# Editing a minibinder against glycine cleavage system H protein

The target was the glycine cleavage system H protein of Chromohalobacter salexigens.

Target sequence: MSHIPANLRYTDSHEWVLDNGDGTVTIGITDHAQEALGDVVFVELPETGRELDAGEEFGVIESVKAASDLYLPLSGEIIAVNESLEDAPETVNDNPYEDGWIIKLKLAEPEALESLLDATAYDALVSAEED

Starting binder sequence: SPPNLEGLSKRERDRVLWEWEKRERRARTAGSLERLQSLQERIEAASGGERRRLEAEMERVKGLHRAAA

Predicted starting complex, target first:
């Protein structure tokens, strides 16, 4: 059973979003997603300063089993990337919700955060996919 | 070869470079990615000393893959 922190928002493509409280968010992949991928061997990070719309690809995670595109949960500007993943991509597996974060985003529309799944809704989605 | 960026807005240039870099990196790493996937399957089927040898090889190939990316 994967860990789903109550204080995060989620997408149906298994990204998590932490509201930083200042119009920015931190984004990564869920424990469910990293278990499904297996050992992560590379993370392709975007450049900071890119402006992207919700649903656009912002990165790629490659594992020993698959490659998975990463989709932006909300429109905004990439303001930080987790450069430690260049040398230690396994951090995504080991600590997906803390050290394993991938990008930080300045939201174009802060109110859009309300459109994402809460932990209960995400848990229901993950439970249904396992059936 | 690098894409032509002449006349593009910043947003267009960033998108074109992202797609080009992604394609180039995938070409550089295709071989090592195939090796990693094959090793994973073999590790799942192996035990004892053979599994340990395959796991050691997996770690070496992970390093090569990262370096090629």

Every structure described here, and every gain, loss or lack of change in binding, was computed rather than measured.

## K22R

Predicted affinity following K22R turned out about the same as that of the starting design. In the binder's first helix, K22 had lain against target E44, E57 and V60 and formed salt bridges with E57 and D69. Arginine bridged to target E44 and E57 instead, suggesting that either positive side chain could find partners in this acidic patch. The starting design remained the running best.

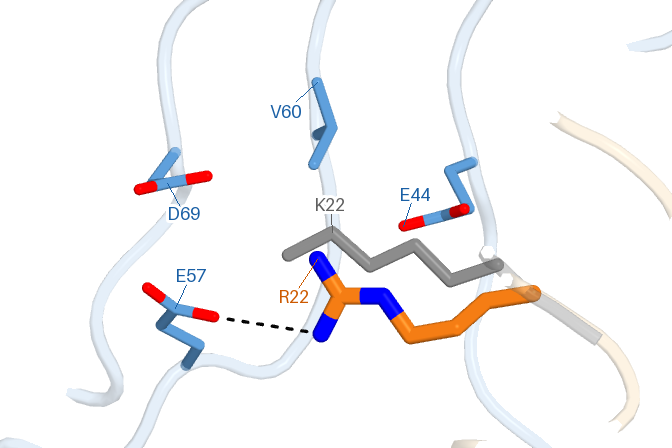
K22R is shown with target E44, E57, V60 and D69, with the old side chain in gray, the new one in orange and target residues in blue. In every panel, a dashed line is a polar contact in that particular model; only those that persist from model to model count as bonds in the text.

## E21R

With E21R introduced, the computed affinity of the binder for the target rose. E21, in the first helix, had made no lasting contact with the target, whereas arginine formed a salt bridge with E47 in a target loop. Elsewhere, binder R11 gained a hydrogen bond to the backbone of target E51, and binder Q37 settled against target V64. Reversing the charge probably suited the acidic surface nearby. The edit was carried forward.

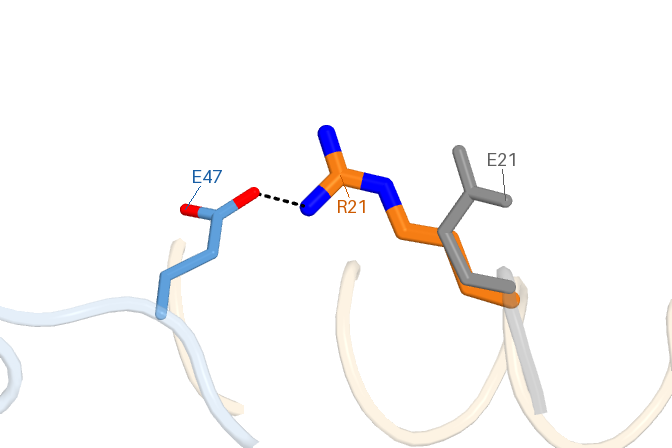
E21R is shown with target E47.

## K22N+K62Y

Against the target, K22N+K62Y made for a worse predicted binder than the running best. Binder N22 still touched target E44 but lacked the salt bridge to E57. In the second helix, Y62 preserved the packing against target V41 but gave up the bridge to D39. The loss of charge pairing was a plausible cause, although the two edits could not be judged separately. Neither was kept.

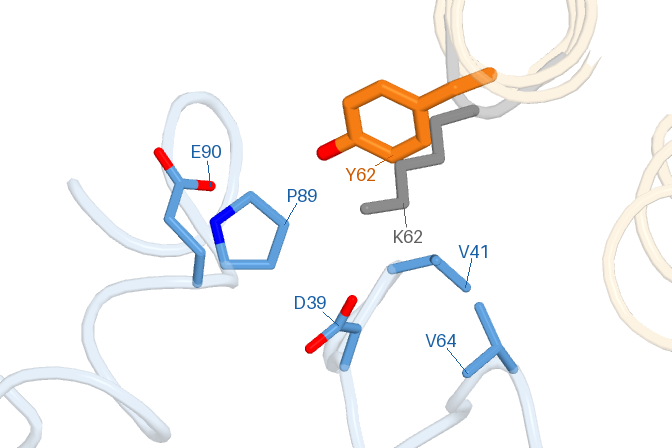
K62Y is shown with target D39, V41, V64, P89 and E90.

## K22Y

The next mutant carried K22Y, which worsened modelled binding. Tyrosine rested against target E44 and V60 and hydrogen-bonded to E62, but could not reproduce the lysine's salt bridge to E57. Binder W18 gained a hydrogen bond to the backbone of target L45, and binder R26 a bridge to target E62, while binder R25 stopped packing against target E44. The added contacts apparently did not make up for the missing charge, and K22 was retained.

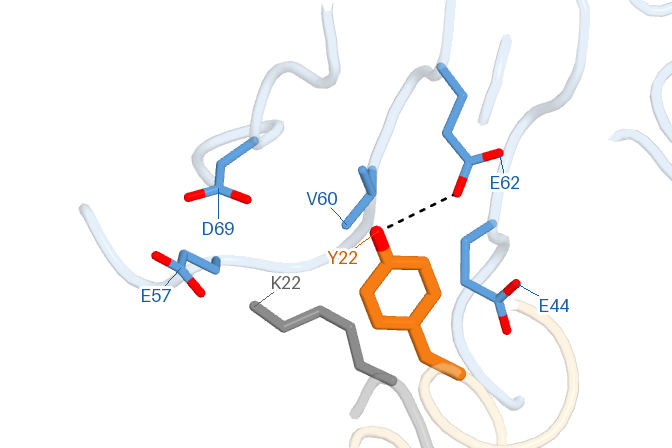
K22Y is shown with target E44, E57, V60, E62 and D69.

## L33F+Q37I

Following L33F+Q37I, the complex was predicted to be more stable. Both positions lay in the first helix. L33 had only grazed target E62 and S63, whereas the larger phenylalanine packed against A66 and A67, whose small nonpolar side chains can accommodate a ring. Binder Q37 had touched target V64 and K65, and isoleucine kept the K65 contact. Better hydrophobic packing may have explained the gain, but neither edit was tested alone. Both joined E21R in the running best.

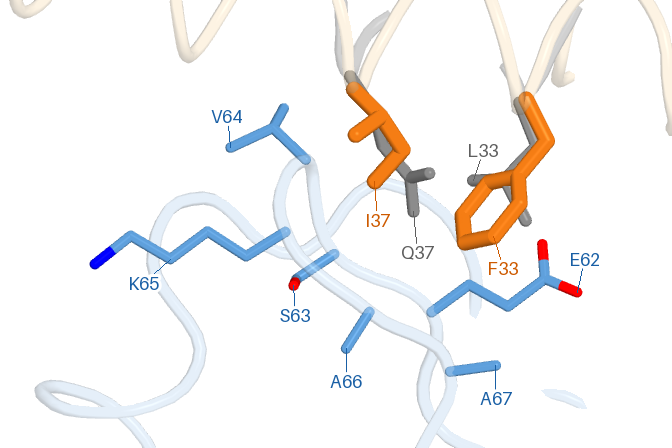
L33F+Q37I is shown with target E62, S63, V64, K65, A66 and A67.

## E34Q

When E34Q was made, the mutant roughly matched the running best in predicted binding. Neither glutamate nor glutamine at this first-helix position kept in contact with the target, so removing the charge presumably mattered little to the interface. The edit was set aside.

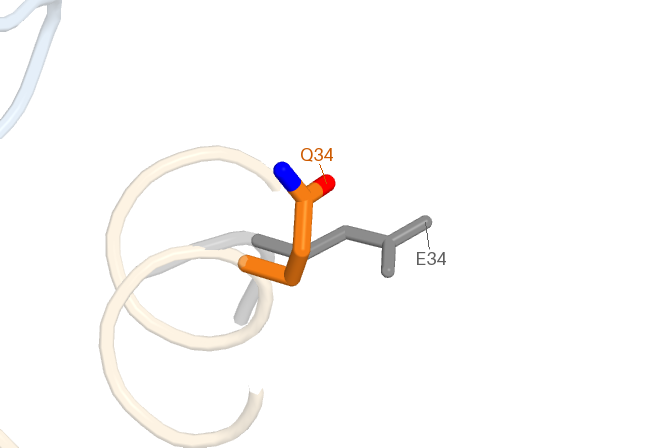
E34Q is shown with no target residue near enough to be drawn.

## I37D

Computed affinity following I37D turned out far lower. Isoleucine had packed against target K65, but aspartate merely brushed V64. Binder L36 also lost its contact with target V41, and binder A69 with target F42. A new salt bridge from binder R15 to target E56, and new packing of binder R25 against target E62, did not compensate. A short, charged side chain probably fitted this site less well than isoleucine or the earlier glutamine. I37 stayed.

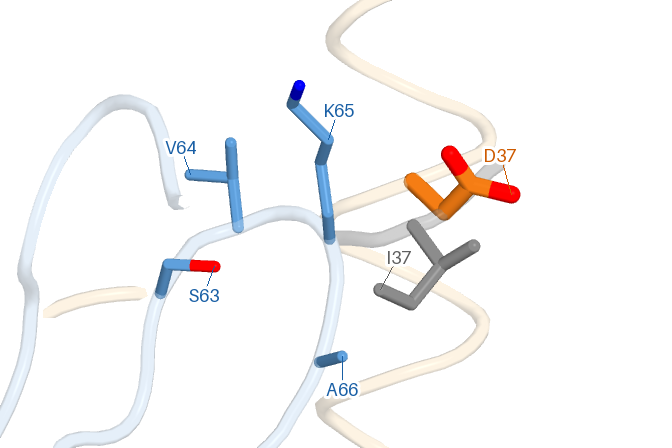
I37D is shown with target S63, V64, K65 and A66.

## R21P+K62L

With R21P+K62L introduced, predicted affinity fell sharply. In the running best, R21 had only skimmed target E44 and E47, while binder K62 had bridged to target D39 and packed against V41. The mutant could not be placed reliably on the target, so its contacts were unknown. Proline tends to disrupt a helix and leucine cannot form a salt bridge, so either or both could have been responsible. The pair was discarded.

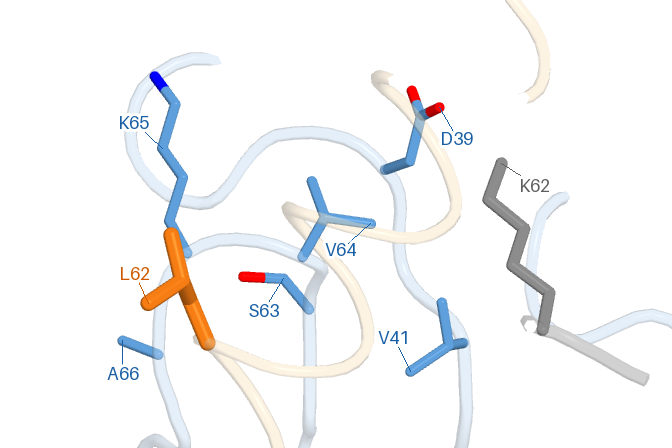
K62L is shown with target D39, V41, S63, V64, K65 and A66, with the mutant laid onto the earlier design's pose.

## F33Y

F33Y made for an essentially unchanged binder in the predictions. Phenylalanine had lain against target A66 and A67. Tyrosine instead packed against target E62 and hydrogen-bonded to the backbone of S63, A66 and A67, while binder I37 gained contact with target V64. The new bonds may only have repaid the cost of taking a hydroxyl group out of water. F33 was retained.

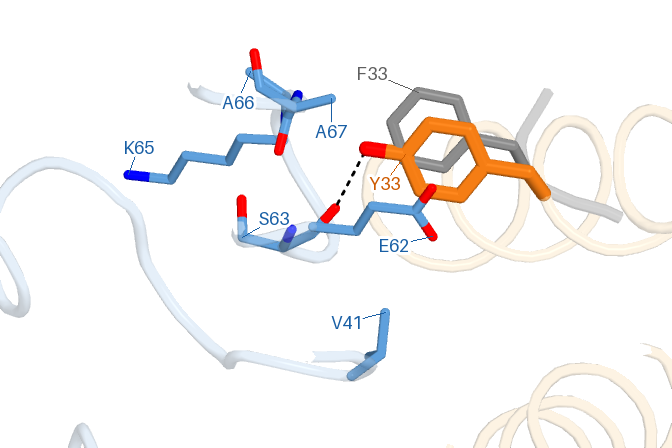
F33Y is shown with target V41, E62, S63, K65, A66 and A67.

## R25K

Next came R25K, which weakened computed binding. In the first helix, R25 had packed against target F42 and formed a salt bridge with E44. Lysine kept the bridge and lay against E44, but no longer touched F42. Since the charge was conserved, the result suggested that arginine's longer reach and flat guanidinium group mattered beside the aromatic ring. The edit was dropped.

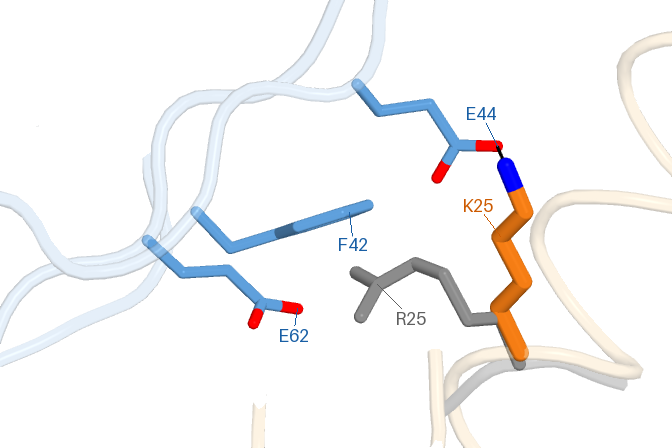
R25K is shown with target F42, E44 and E62.

## R26V

Following R26V, the modelled complex was more stable. R26, in the first helix, had formed a salt bridge with target D69, whereas valine made no persistent target contact. A close approach between like charges, binder E19 and target E57, also disappeared. That relief might have helped, but it had also accompanied K22R without a gain, so the contacts did not fully explain the result. R26V entered the running best.

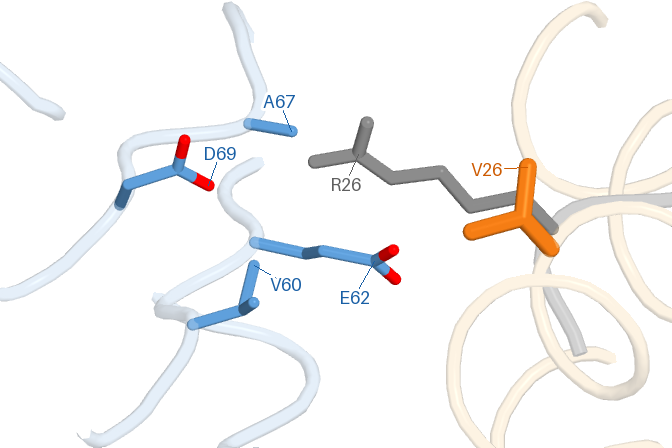
R26V is shown with target V60, E62, A67 and D69.

## A69S

Once A69S was made, the mutant and the running best were predicted to bind about equally well. Alanine and serine both rested against target F42 from the loop at the binder's C terminus, so either small side chain seemed sufficient. A69 was kept.

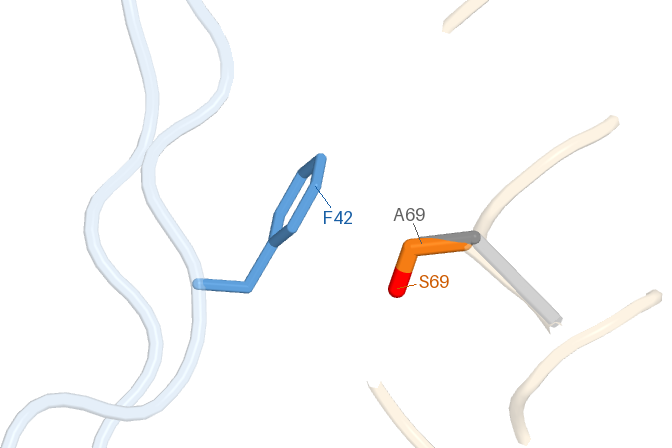
A69S is shown with target F42.

## Q40D

Predicted affinity following Q40D turned out about the same. Aspartate preserved this first-helix position's contact with target V64 and added a salt bridge to K65, but binder I37 lost its packing against that same lysine. The gain and loss may have cancelled, and the edit was not carried forward.

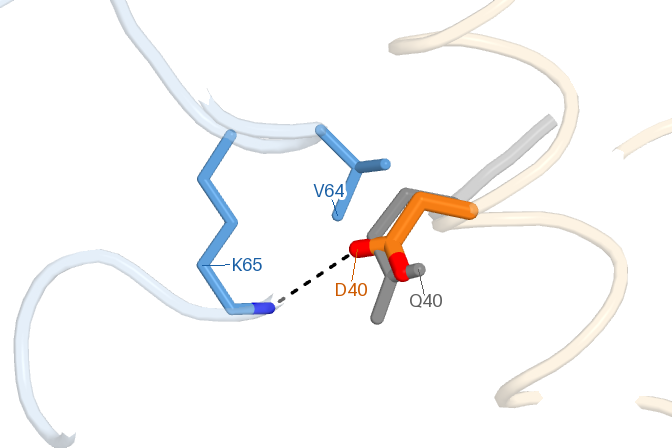
Q40D is shown with target V64 and K65.

## K62E

With K62E introduced, computed affinity fell steeply. Lysine had paired with target D39 and lain against V41, but no trustworthy arrangement of the complex emerged for glutamate. The reversal probably replaced attraction to D39 with repulsion, in keeping with the poorer predictions for both double mutants that had removed this lysine. K62 remained.

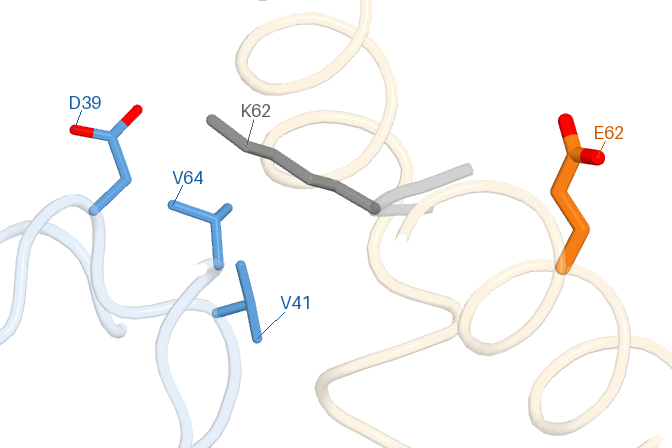
K62E is shown with target D39, V41 and V64, with the mutant superimposed on the earlier design's pose.

## R11K+Q40R

Against the target, R11K+Q40R made for a binder of about the same predicted strength. Early in the first helix, R11 had bridged to target D53 and E56, while lysine kept the D53 bridge and packed against E51 and L52. Binder R40 retained contact with target V64 and added K65, bringing like charges together, and binder I37 lost its K65 contact. The edits may have been individually harmless or may have offset each other. Neither was adopted.

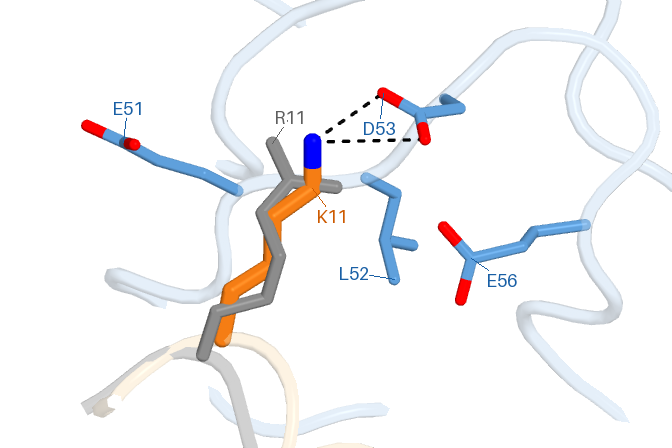
R11K is shown with target E51, L52, D53 and E56.

## K22Q

Another mutant carried K22Q, which greatly worsened predicted binding. Lysine had packed against target E44, E57 and V60 and bridged to E57 and D69. With glutamine, the binder's placement was too uncertain to assign contacts. Loss of positive charge was the likely cause, since arginine had been tolerated while mutants bearing asparagine or tyrosine had fared worse, though this did not explain why glutamine cost so much more. K22 was kept.

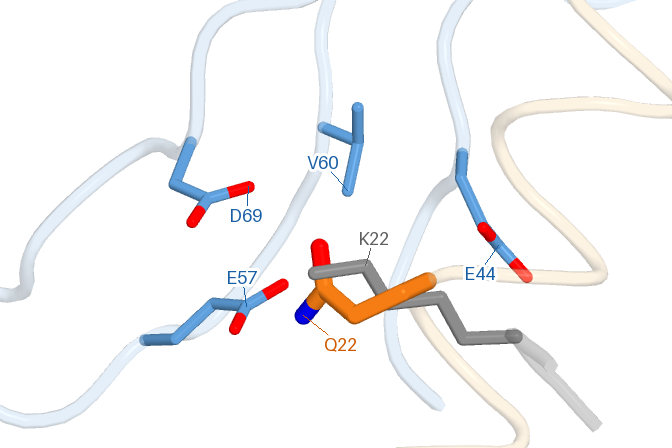
K22Q is shown with target E44, E57, V60 and D69, with the mutant overlaid on the earlier design's pose.

## E21R+R26V+L33F+Q37I

The best design overall carried these four edits. It was predicted to bind far better than the starting design, and its interface was modelled with confidence.

Final binder sequence: SPPNLEGLSKRERDRVLWEWRKRERVARTAGSFERLISLQERIEAASGGERRRLEAEMERVKGLHRAAA

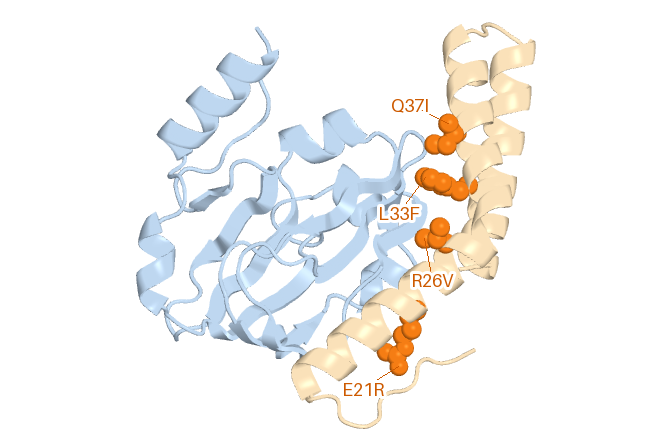
The whole final complex is shown with the target in pale blue, the binder in pale orange and the side chains of E21R+R26V+L33F+Q37I as orange spheres.

The predictions favored a binder that met the target's acidic residues with well-placed positive charges. These were lysine or arginine at 22 near target E57, lysine at 62 beside target D39, and arginine at 21 near target E47. At binder position 25, arginine was preferred to lysine against target F42 and E44. Positive charge was not favored everywhere, since valine outperformed a salt-bridging arginine at 26.

They also favored an aromatic ring at binder position 33, near target A66 and A67, together with isoleucine at 37 against target K65. Binder W18 lay in a broad target patch that included L45, P46, R50 and F58, although no edit tested its importance. Binder positions 11, 34, 40 and 69 tolerated the substitutions tried. The predictions argued against neutral residues at 22, aspartate at 37 and loss of the positive charge at 62, and, on the weaker evidence of a double mutant, against proline in the helix at 21.